Q: The target is the 3-hydroxyacyl-[acyl-carrier-protein] dehydratase FabZ from Spirochaetota.

Target sequence: MENINITKIMELLPHRYPFLLVDKVISIEEGKIHSLKNVTFNEPQFTGHFPESPIMPGVLMVEALAQTSGIYCYMKLLKPEEIGNKFMFFAKIDNVKFKNPVIPGDVMDMFVTVEAFNGTLLKTHGEVRVGDSLACSADLGLFLVDREAMKINK

Starting minibinder sequence: GEPFSVKVKASIRKQKDKDGNDDYKVTIHLAANNGREFDITFYEPTLAAAEHSRDEFITYAVARMAQ

The predicted pose of the binder on its target:
Amino acid sequence: MENINITKIMELLPHRYPFLLVDKVISIEEGKIHSLKNVTFNEPQFTGHFPESPIMPGVLMVEALAQTSGIYCYMKLLKPEEIGNKFMFFAKIDNVKFKNPVIPGDVMDMFVTVEAFNGTLLKTHGEVRVGDSLACSADLGLFLVDREAMKINK
Amino acid sequence: GEPFSVKVKASIRKQKDKDGNDDYKVTIHLAANNGREFDITFYEPTLAAAEHSRDEFITYAVARMAQ
């Protein structure tokens, strides 16, 4: 699967402006996904991070890896009927390393590899790169929970 | 019911990485009163960066748990 556009991504992820951080999926293979996000100066996080020196917050790089992991899960690991019945939230963000800053004008490439999935817990390893430069690496644990179970508990 | 709340425990530990350089391990544990838990661990090369990133990740994590 190749070149999945924003309209399709919006069908998979519930996130919207300004929290949807994946512009395009370049490719999906067995156990791997590559996506991208253009970083532009008119994004709201740069109003305060930082005056005179805009730098992409590390937390948003990790969020982009999580959203990329979620796209893989919905496209490759869940049946179509399950997508509407599952809610995904973080269990763990582990072993995060920040190597190089990301600034407006950069393109973030997210490379995510699936390490394990048991139907409920998805474990991934992700890297954010700008060209050949590593910006961030992280290990993620994401729970899939039935939306009906969440409604019953509330 | 109870209003939504989160308890946070965080620590920063100075250590050496495998190459012998200074490294600051940050560990954050969040537990919401709705039963959700969230664990975050990351590394920064300086104490100042570790403190900054710790605060950013706590703010982010609380917001994600409130959704």

A: All structures and outcomes here are computed rather than measured, with each substitution judged by how a structure prediction model scores the interface.

Q: What does R64S do, in the binder's helix?

A: It leaves the score about level, so the starting design remains the incumbent. The binder's R64 forms a salt bridge with the target's E63 and rests against its F90. Serine gives up the bridge and only grazes F90. Since that costs nothing evident, arginine seems to bring little net benefit here.

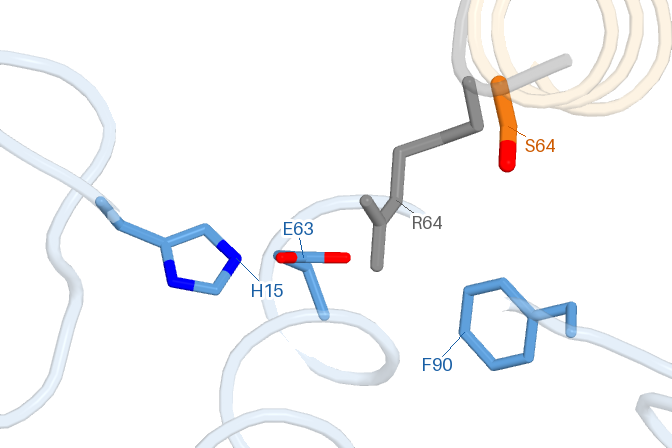
R64S is shown near the target's H15, E63 and F90, with the old side chain in gray, the new one in orange and target residues in blue. Here and below, any dashes link polar atoms that lie close in one sampled model; some don't hold up in repeat predictions, and the text doesn't count them.

Q: What about F38L, in the binder's third strand?

A: F38L is predicted to strengthen binding, and this mutant becomes the incumbent. Phenylalanine and leucine both lie against the target's F90, A91, K92 and I93, so a change of partners does not explain the gain. The smaller, more flexible leucine may fit this stretch of strand more comfortably while keeping the contact hydrophobic.

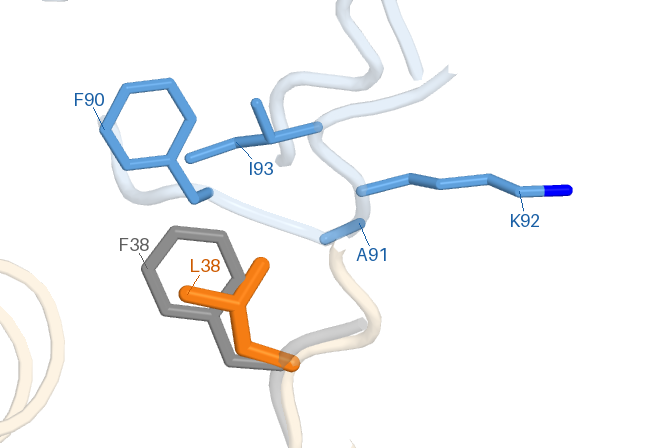
F38L is shown with the target's F90, A91, K92 and I93.

Q: How does D23E fare, in the second strand?

A: The predicted effect is neutral, and D23 stays. Neither aspartate nor the longer glutamate keeps up any contact with the target. Elsewhere, the binder's T41 stops leaning on the target's D94, with no apparent consequence.

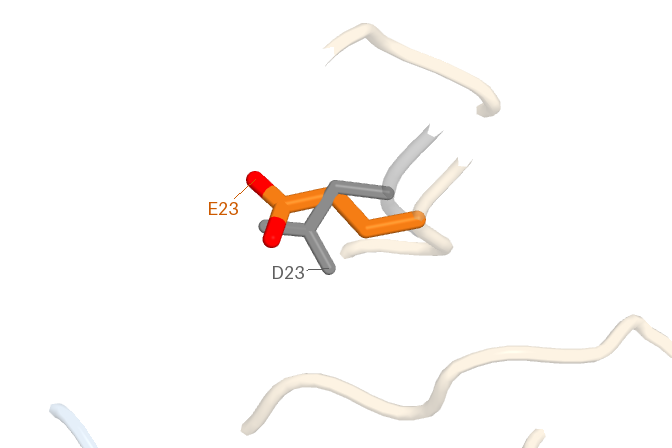
D23E is shown with no target residue near enough to draw.

Q: And R64K, back in the helix?

A: This mutant is superior by the score, so the incumbent now carries F38L and R64K. Lysine keeps both the salt bridge to the target's E63 and the contact with its F90, while the binder's T41 loses its packing against the target's D94. Those contacts offer no clear reason for the improvement. As serine roughly matches arginine, charge alone is an unlikely answer; perhaps the slimmer lysine pairs with E63 without the cost of accommodating arginine's broad tip.

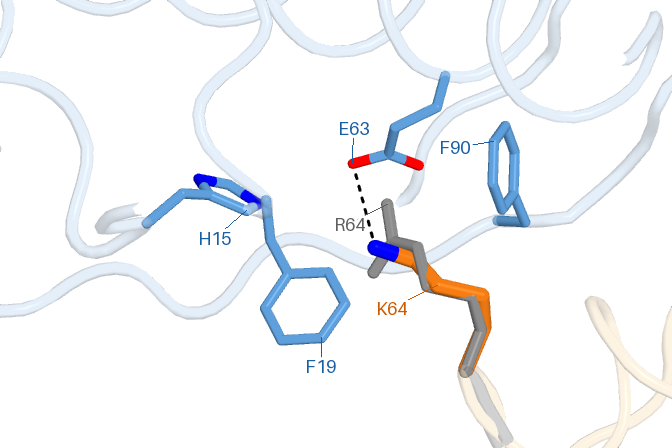
R64K is shown among the target's H15, F19, E63 and F90.

Q: What happens with L38A?

A: The predicted effect is negative, and leucine is retained. Alanine still touches the target's F90 and A91 but no longer reaches K92 or I93. The surroundings adjust: the binder's I40 and A61 meet F90, and its D39 gains a backbone hydrogen bond to A91, while its Y43 leaves the target's K97. Taken with F38L, this suggests that position 38 favors an intermediate size, with enough length to reach I93 and less bulk than a ring.

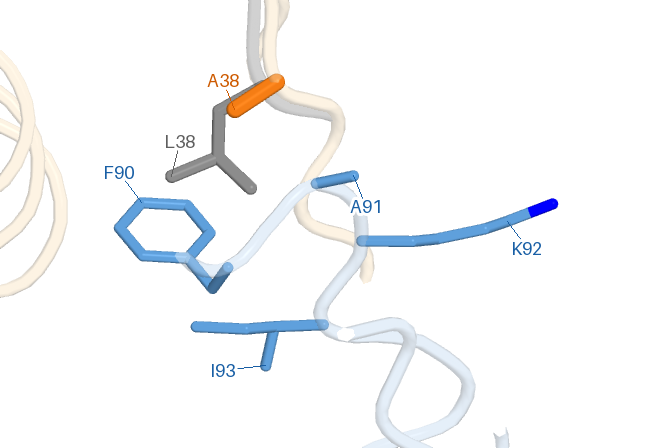
L38A is shown beside the target's F90, A91, K92 and I93.

Q: What does I40W do, further along that strand?

A: It is far inferior by the score, and the incumbent stands. The binder's I40 sits against the target's I93, pairing aliphatic side chains where the strands of the two proteins meet. With tryptophan, the model cannot place the binder reliably, so there are no new contacts to interpret. A plausible inference is that the large indole lacks room and disrupts the pairing.

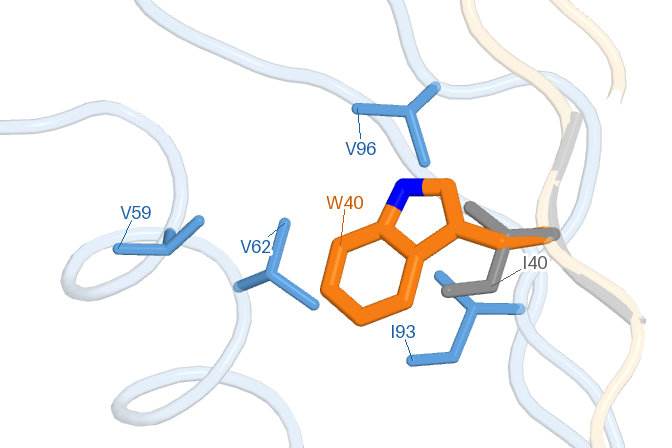
I40W is shown with the target's V59, V62, I93 and V96.

Q: How about Y43I, also in the third strand?

A: Y43I is predicted to weaken binding and is not kept. The binder's Y43 makes a backbone hydrogen bond with the target's V96 and lies against its K97. Isoleucine preserves the backbone bond but loses K97. The binder's T41 gains hydrogen bonds to the target's D94 and the backbone of N95, apparently without making up the difference. The flat tyrosine ring may be useful as a surface for the lysine's long hydrocarbon stem.

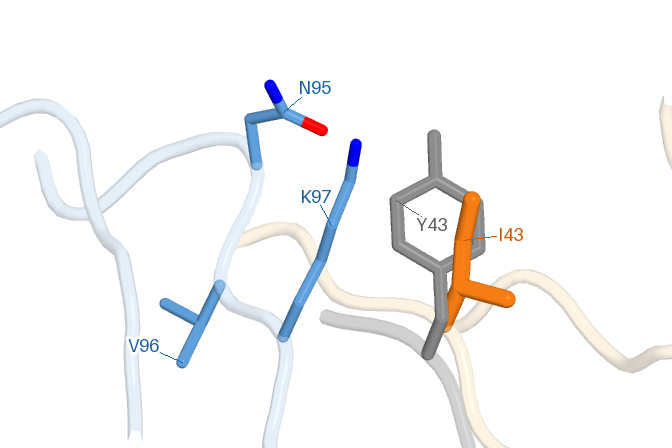
Y43I is shown alongside the target's N95, V96 and K97.

Q: What about Q67Y, at the binder's C-terminus?

A: The mutant is inferior by the score, so Q67 remains. Glutamine in this loop position only brushes the target's F87, and tyrosine makes similarly faint contact with its F89 and M150. The added ring finds no firm seat, but such marginal contacts do not explain the decline.

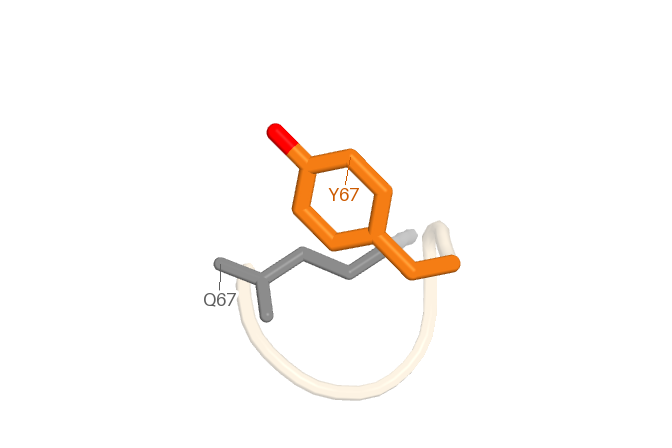
Q67Y is shown without target residues, as none is close enough to draw.

Q: And A63G, in the helix?

A: The score is essentially unchanged, as is the incumbent. Neither alanine nor glycine has a lasting contact with the target from here. Glycine generally makes a helix less stable, but any such cost does not show in this prediction of the interface.

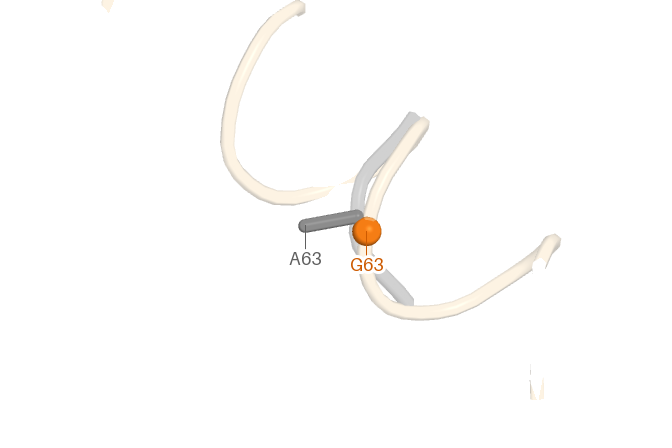
A63G is shown with no target residue in drawing range.

Q: What comes of F57V, in the same helix?

A: The predicted effect is strongly negative, and phenylalanine stays. The binder's F57 spans a hydrophobic patch made of V59 and V62 on a target helix and F98 on a target strand. Valine reaches only V59. The binder's F42 picks up a contact with F98, but that does not rescue the mutant. Being hydrophobic seems insufficient at position 57: the side chain probably needs the reach and breadth to cover the patch.

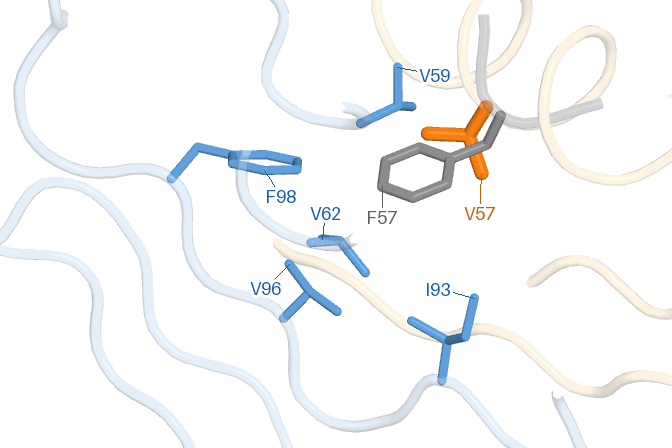
F57V is shown with the target's V59, V62, I93, V96 and F98.

Q: How does Y43L compare with the incumbent?

A: It is inferior by the score and is set aside. Like isoleucine, leucine holds the backbone bond to the target's V96 and loses the contact with K97, while the binder's T41 again gains hydrogen bonds to the target's D94 and N95. Two differently branched side chains give the same pattern, which supports the idea that tyrosine's contact with K97 matters.

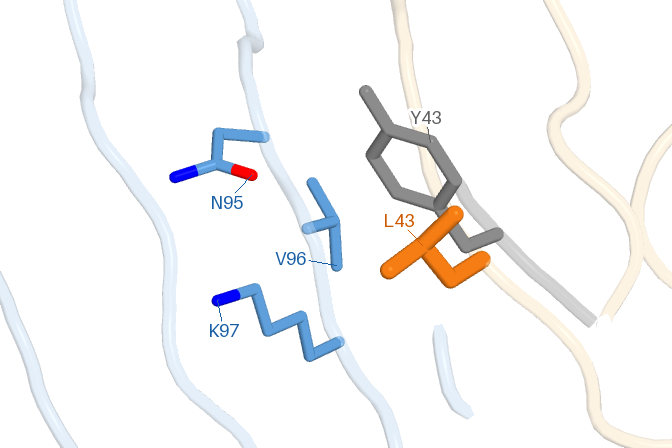
Y43L is shown next to the target's N95, V96 and K97.

Q: What does E37N do, in the third strand?

A: It makes no appreciable difference to the score and is not adopted. Glutamate and asparagine both just skim the target's F90 and A91. Although it adjoins L38 in the binder, this position appears to depend little on its negative charge.

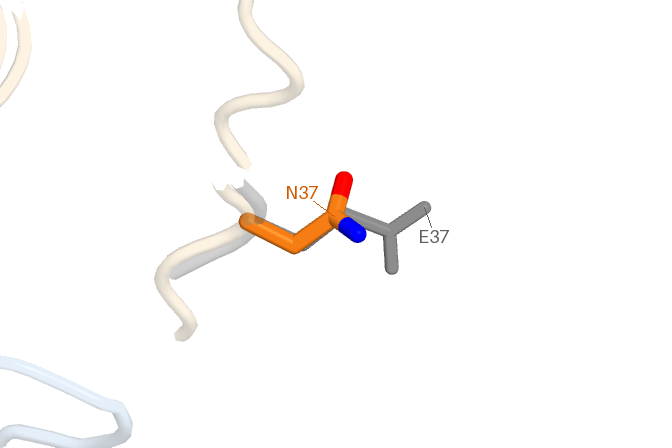
E37N is shown with no target residue close enough to include.

Q: And F42I, in that strand as well?

A: The predicted effect is positive, and F42I joins F38L and R64K in the incumbent. Isoleucine rests on the target's V96, just as phenylalanine does. The visible difference is next door, where the binder's T41 now packs against the target's D94 and hydrogen-bonds to it. Beta-branched residues suit strands, so isoleucine may settle this segment into a better fit. The bond to D94 is unlikely to guarantee a gain by itself, since both Y43 mutants have it too.

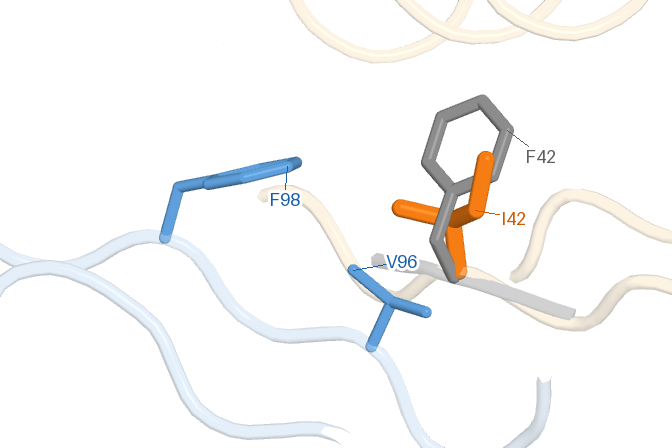
F42I is shown with the target's V96 and F98.

Q: What about R36M, early in the third strand?

A: Predicted binding holds about steady, and R36 is retained. Arginine and methionine both lie against the target's F89, and the mutant adds a backbone hydrogen bond between the binder's D39 and the target's A91. The contact with F89 probably relies on the long nonpolar portion that both side chains offer, with little need for a charge.

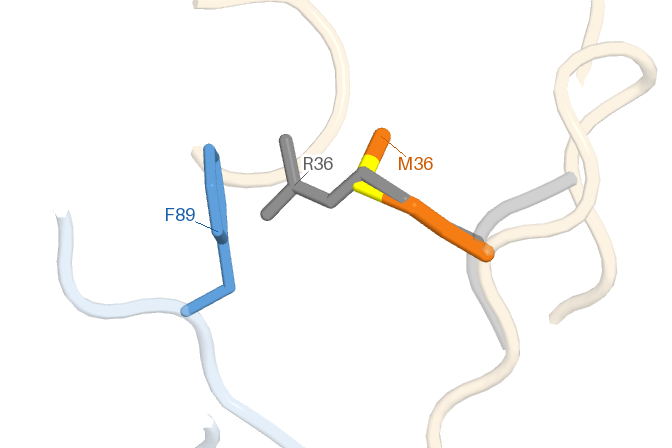
R36M is shown beside the target's F89.

Q: What does E37N do now that the incumbent carries I42?

A: Its predicted effect is again neutral, so glutamate stays. Either residue has only a glancing contact with the target's F90 and A91. The same result in two backgrounds suggests that this side chain is peripheral to the interface.

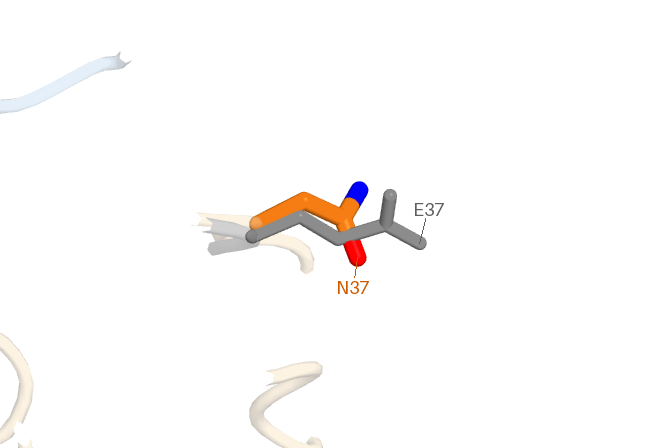
E37N is shown in the I42 background, with no target residue near enough to draw.

Q: How does A61F fare, in the helix?

A: It roughly ties with the incumbent, which keeps its place. The binder's A61 has no persistent target contact, whereas phenylalanine reaches the target's V59, F90 and I93. The binder also gains a backbone hydrogen bond from D39 to the target's A91, packing from I42 to its F98, and a hydrogen bond from H52 to its H49. Against that, the binder's T41 loses its hydrogen bond to D94, and its Y60 comes away from F90. The gains and losses may cancel, so a busier interface need not score better.

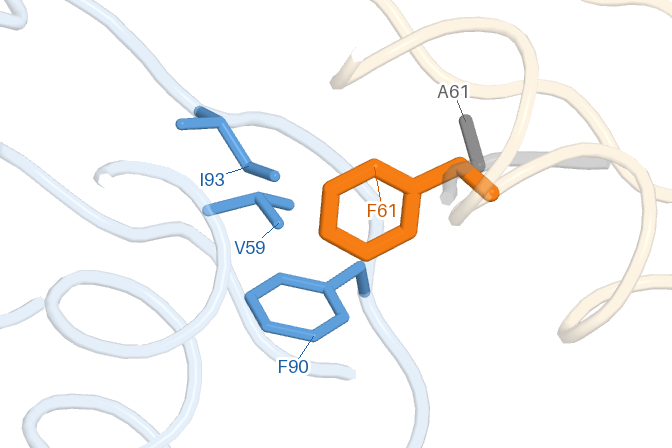
A61F is shown among the target's V59, F90 and I93.

Q: Which design is best overall?

A: The incumbent carrying F38L, F42I and R64K. It is far superior to the starting design by the score, and its interface is predicted with confidence.

Final sequence: GEPFSVKVKASIRKQKDKDGNDDYKVTIHLAANNGRELDITIYEPTLAAAEHSRDEFITYAVAKMAQ

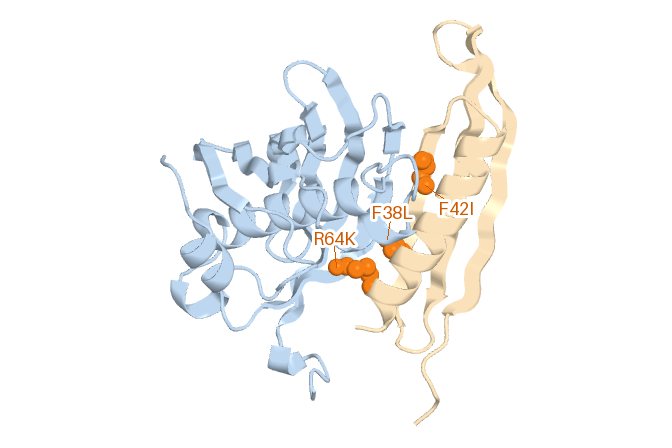
The whole final complex is shown with the target in pale blue, the binder in pale orange and the side chains changed by F38L, F42I and R64K as orange spheres.

Q: What does this target want from a binder?

A: The predictions favor a strand that pairs with the target's own, supported by a helix covering the neighboring hydrophobic surface. In the strand, the binder's D39, T41 and Y43 make backbone hydrogen bonds along the target's I93, N95 and V96. Between them, medium-sized aliphatic side chains do best among those tried: L38 against the target's F90 through I93, I40 on I93 and I42 on V96. Position 43 favors tyrosine, which lies against the target's N95 and K97.

In the helix, the predictions favor the ring of F57 over the target's G58, V59, V62 and F98, and lysine at 64 beside its E63 and F90. The binder's Y60 hydrogen-bonds to E63 and contacts V59 and F90, and its H52 meets the target's F50, though no substitution tests either position.

The changes to avoid most are tryptophan at 40 and shrinking F57 to valine. Alanine at 38, isoleucine or leucine at 43 and tyrosine at 67 are also predicted to weaken binding, while the substitutions tried at 23, 36, 37, 61 and 63 make little difference. The favored substitutions all keep a position's hydrophobic or charged character and adjust its size and shape.